The target was a bacterial DUF2288 domain-containing protein.

Target sequence: MPEDREALLRKEYHSQTARINWHDLQTYYAHGNAISVGSDLNLVEVAVQLGLDNTDQFQQWIADGQIASVHDDQALVWYEVNQELWAVVAPPWLLVQQRT

Starting minibinder sequence: SIAALIAEAMKNSGLSSSEKVRFLLSIAQLIETNGGEFDGMSDSELEQFLKEFIRAIKEERKQ

All structures and changes in binding described here came from computation, and none was measured.

With the mutation I6L in the binder's first helix, the complex was predicted to be about as stable as before. Isoleucine only grazed Q59 of the target, and leucine, which has the same atoms with its branch one carbon farther out, did the same. The starting design was kept.

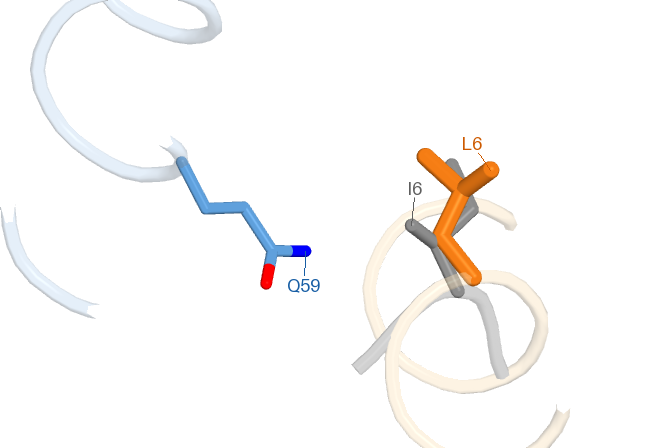
The binder's I6L mutation beside target Q59, with the old side chain in gray, the new one in orange and the target residue in blue. Dashes in these pictures mark polar contacts in a single prediction; the discussion ignores those that don't recur across predictions.

In the binder's second helix, L25M reduced predicted binding. Leucine had rested against a hydrophobic patch formed by I35, I62, A68 and W93 of the target. The methionine variant could not be placed reliably, so its contacts were unknown. Methionine is also nonpolar, but it is longer and more flexible, and the patch may have been better suited to leucine's compact, branched shape. The mutation was dropped.

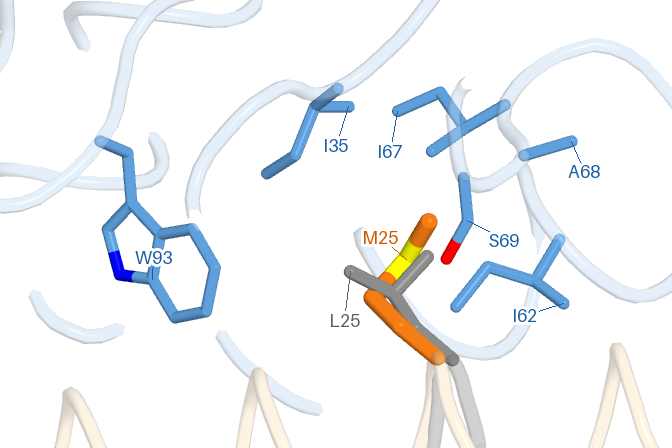
The binder's L25M mutation with target residues I35, I62, I67, A68, S69 and W93.

When V21S was applied to the starting design, the association was expected to weaken greatly. Binder V21, one helical turn from L25, had lain against the indole ring of target W93, whereas the serine variant had no dependable bound arrangement. A small hydroxyl-bearing side chain probably covered the aromatic surface poorly and would have been costly to bury without a hydrogen-bond partner. Valine stayed.

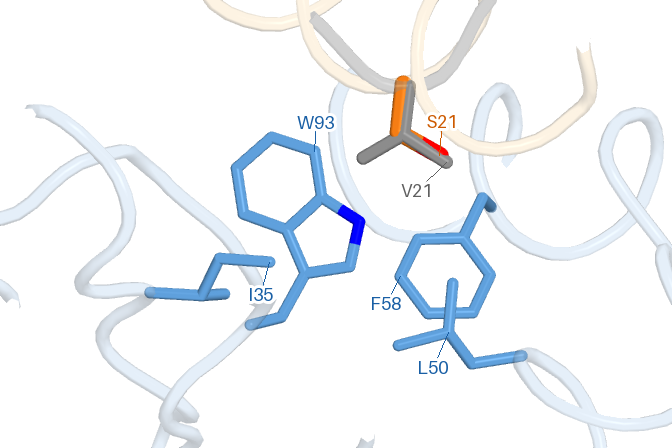
The binder's V21S variant laid onto the earlier design's pose, with target residues I35, L50, F58 and W93.

Once the binder acquired R22Q, also in the second helix, the modelled complex was less stable. Arginine had formed hydrogen bonds to the target's G32 backbone and to N33 while lying against W93. Glutamine lost those bonds and only brushed the tryptophan. The site appeared to use both the length of arginine, which offers surface to a ring, and the hydrogen-bond donors at its tip. R22 was retained.

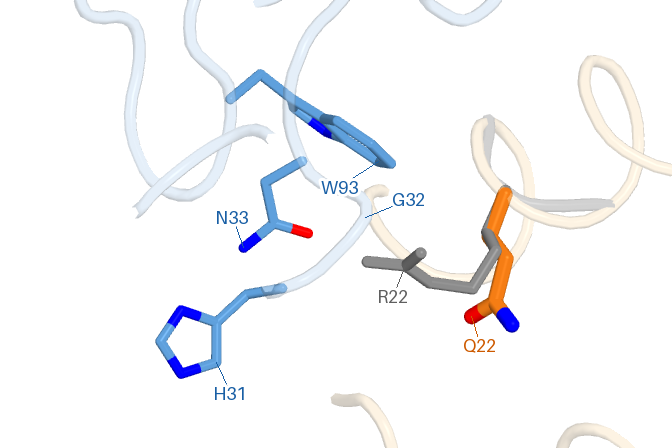
The binder's R22Q mutation with target residues H31, G32, N33 and W93.

Near the beginning of the binder's second helix, S17M boosted predicted binding. Serine had touched target D53 and formed a hydrogen bond with it. Methionine gave up that bond but stayed against D53 and reached L50 and T55 of the target as well. The broader packing probably outweighed a polar interaction for which water could readily compete. This variant became the best design so far.

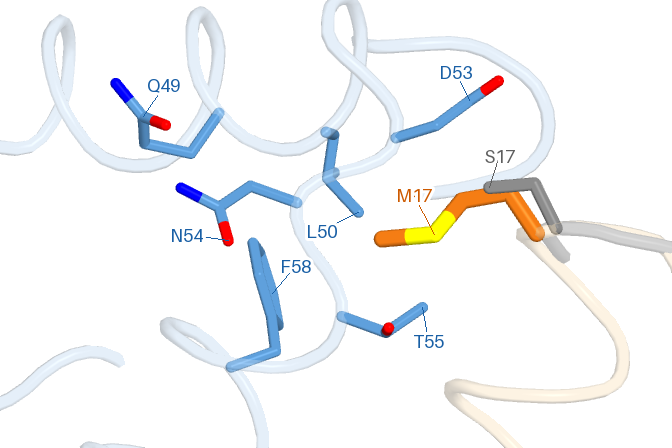
The binder's S17M mutation with target residues Q49, L50, D53, N54, T55 and F58.

When I6L was applied to the binder carrying M17, its hold on the target was predicted to strengthen. The local contact did not explain this, since isoleucine had been seated against target Q59 and leucine barely reached it. New contacts appeared elsewhere: binder M10 met target T55, binder M17 met target N54, and binder V21 met target F58. Leucine may have let the helices settle differently against the target. Because the same mutation had been neutral in the starting design, its benefit seemed to depend on M17. Both mutations were carried forward.

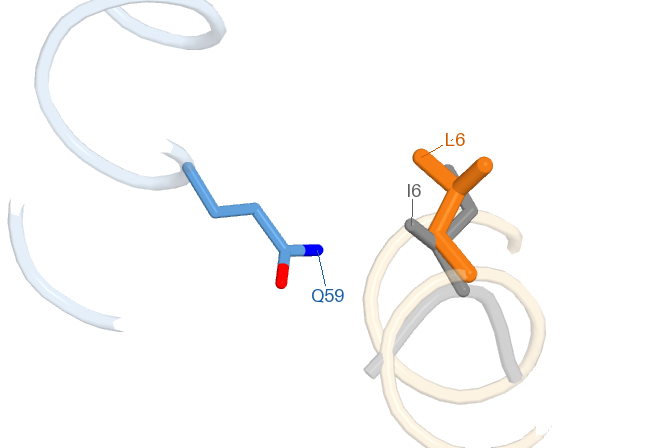
The I6L mutation in the M17-containing binder, beside target Q59.

With L24I added to the binder's second helix, the computed complex was far less stable than that of the best design so far. Leucine had leaned on Q59 and I62 of the target, and no trustworthy placement emerged for the variant. Isoleucine is similarly hydrophobic, but it branches next to the backbone, a shape that may have fitted less easily into the helix and its surroundings. Leucine was kept.

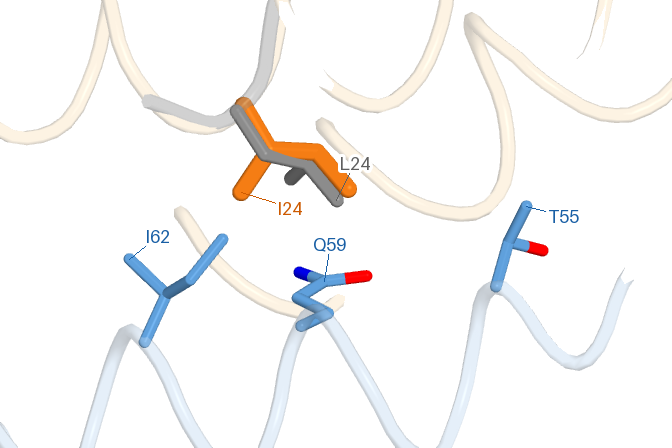
The binder's L24I mutation with target residues T55, Q59 and I62.

In the binder's first helix, A3Q improved predicted binding. Alanine had formed a hydrogen bond to target Q59 through its backbone alone. Glutamine preserved that bond and added one from its side chain. An amide can both donate and accept hydrogen bonds, which makes it a natural partner for another glutamine and plausibly accounted for the gain. A3Q joined I6L and S17M in the best design so far.

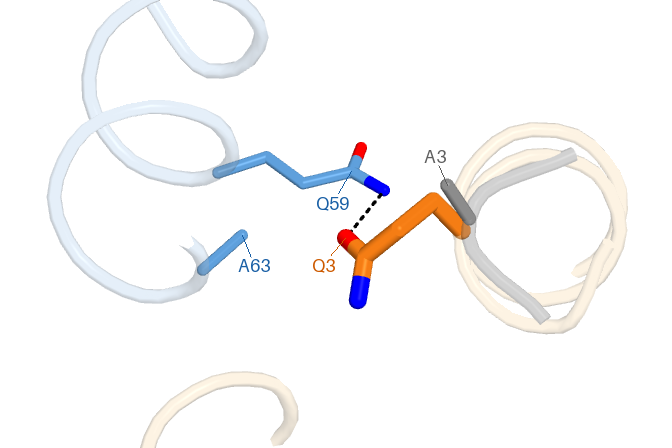
The binder's A3Q mutation with target residues Q59 and A63.

When A7L was introduced one turn farther along that helix, binding was expected to weaken. Alanine had made glancing contact with target Q59, and the larger leucine merely skimmed Q59 and D56. These light contacts did not clearly explain the loss, though nonpolar bulk beside polar target residues may have hindered their hydration without providing a snug fit. Alanine remained.

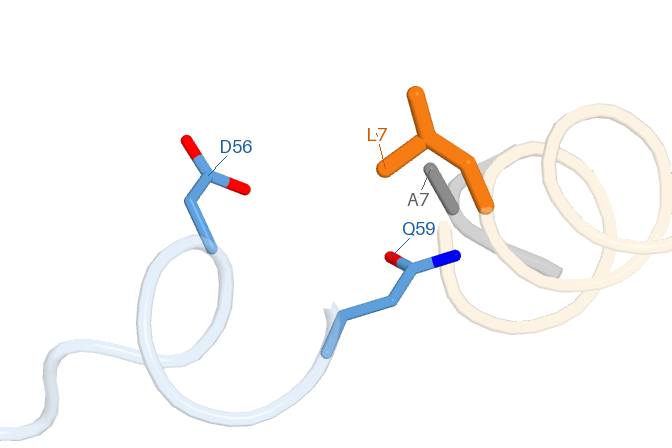
The binder's A7L mutation with target residues D56 and Q59.

After the binder acquired Q29D in its second helix, the predicted stability of the complex was about the same. Glutamine had rested against target H71, while aspartate formed hydrogen bonds to both H71 and S69. The new bonds may only have repaid the cost of stripping water from a carboxylate and giving up the earlier packing. The mutation was not adopted.

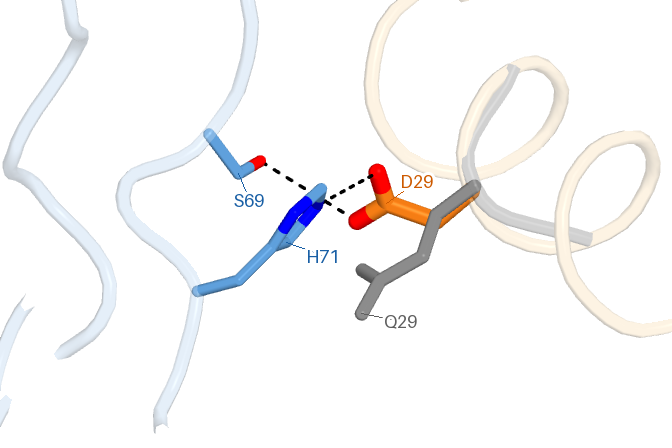
The binder's Q29D mutation with target residues S69 and H71.

In the binder that now carried Q3, L24I sharply reduced predicted binding. This time the variant could be placed, and isoleucine lay against the same target residues as leucine, Q59 and I62. Farther along the interface, binder S18 lost its contact with target W93. Branching near the backbone may have disturbed the seating of the second helix, although the contacts alone hardly explained so large a loss. Leucine was again retained.

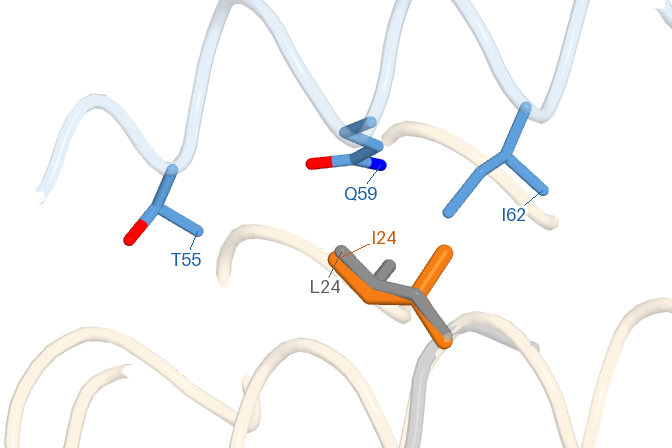
The L24I mutation in the Q3-containing binder, with target residues T55, Q59 and I62.

When N34Y was applied later in the binder's second helix, binding was predicted to persist essentially unchanged. Neither asparagine nor tyrosine made lasting contact with the target, so the aromatic ring apparently had nothing there to engage. The contact between binder Q29 and target H71 disappeared without evident cost. The best design so far kept N34.

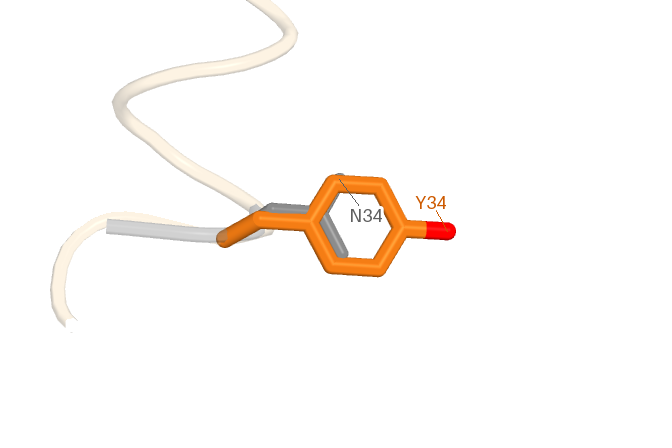
The binder's N34Y mutation, with no target residue near enough to be drawn.

With G40A toward the end of the binder's second helix, the modelled complex was about as stable as before. Neither residue engaged the target consistently, and binder Q29 again slipped away from target H71. Alanine generally favors a helix more than glycine does, but any such benefit did not show in predicted binding. Glycine was left in place.

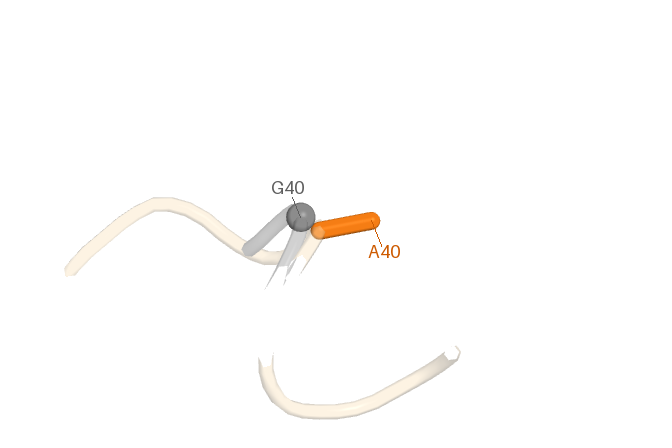
The binder's G40A mutation, with no target residue close enough to appear.

In the binder's third helix, Q48A did not appreciably alter computed binding. The position had no persistent partner on the target before or after the mutation, so trimming the side chain presumably took nothing from the interface. The variant was not carried forward.

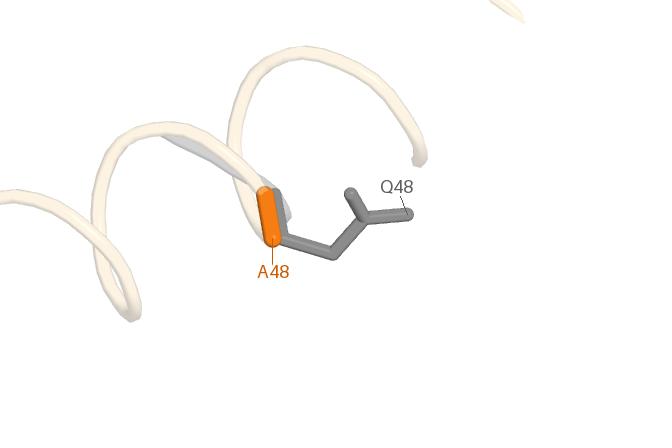
The binder's Q48A mutation, with no target residue within drawing range.

When M17G was applied to the binder's second helix, the interaction was expected to weaken. In the best design so far, methionine spread across L50, D53, N54, T55 and F58 of the target. Glycine kept only a faint contact with D53, and binder S18 also came away from target W93. Lost packing was the likely cause, perhaps compounded by a more flexible backbone. Methionine stayed.

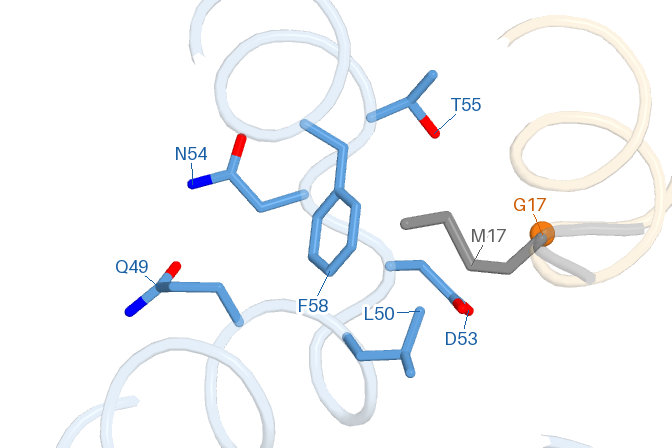
The binder's M17G mutation with target residues Q49, L50, D53, N54, T55 and F58.

Once the binder acquired M17S, restoring its original residue, the complex was predicted to be less stable. Serine recovered its hydrogen bond to target D53 and lay against that residue, but reached none of methionine's other partners. Binder Q3 gained a contact with target A63, while binder M10 and Q29 parted from target T55 and H71, respectively. Together with the glycine variant, this reversal suggested that broad side-chain coverage mattered more here than the hydrogen bond. M17 was kept.

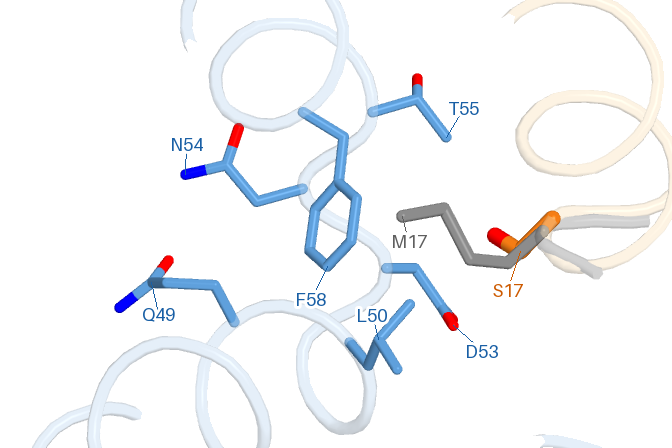
The binder's M17S mutation with target residues Q49, L50, D53, N54, T55 and F58.

The best design overall combined A3Q, I6L and S17M. It was predicted to bind far better than the starting design, and its interface was modelled with confidence.

Final minibinder sequence: SIQALLAEAMKNSGLSMSEKVRFLLSIAQLIETNGGEFDGMSDSELEQFLKEFIRAIKEERKQ

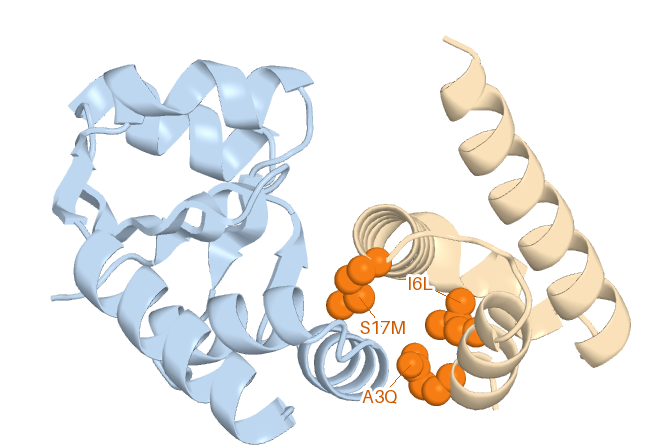
The whole final complex, with the target in pale blue, the binder in pale orange and the side chains that differ from the start as orange spheres.

The predictions favored a binder whose second helix presented closely fitting nonpolar side chains: methionine at 17 across the target surface from L50 to F58, valine at 21 against target F58 and W93, leucine at 24 against target Q59 and I62, and leucine at 25 on the target's I35, I62, A68 and W93 patch. Around this core they favored polar residues long enough to reach a partner, with arginine at 22 bonding to target G32 and N33 and glutamine at 3 bonding to target Q59. Leucine at binder position 6 helped once M17 was present. Binder M10, S18, K20 and E32 completed the modelled interface, E32 through a hydrogen bond to target H71, but their preferences were not tested.

The changes most disfavored in the predictions were serine at binder position 21 and isoleucine at 24, followed by small residues at 17, glutamine at 22, methionine at 25 and leucine at 7. Extra hydrogen bonds from position 29 brought no predicted gain, nor did the mutations away from the interface at 34, 40 and 48.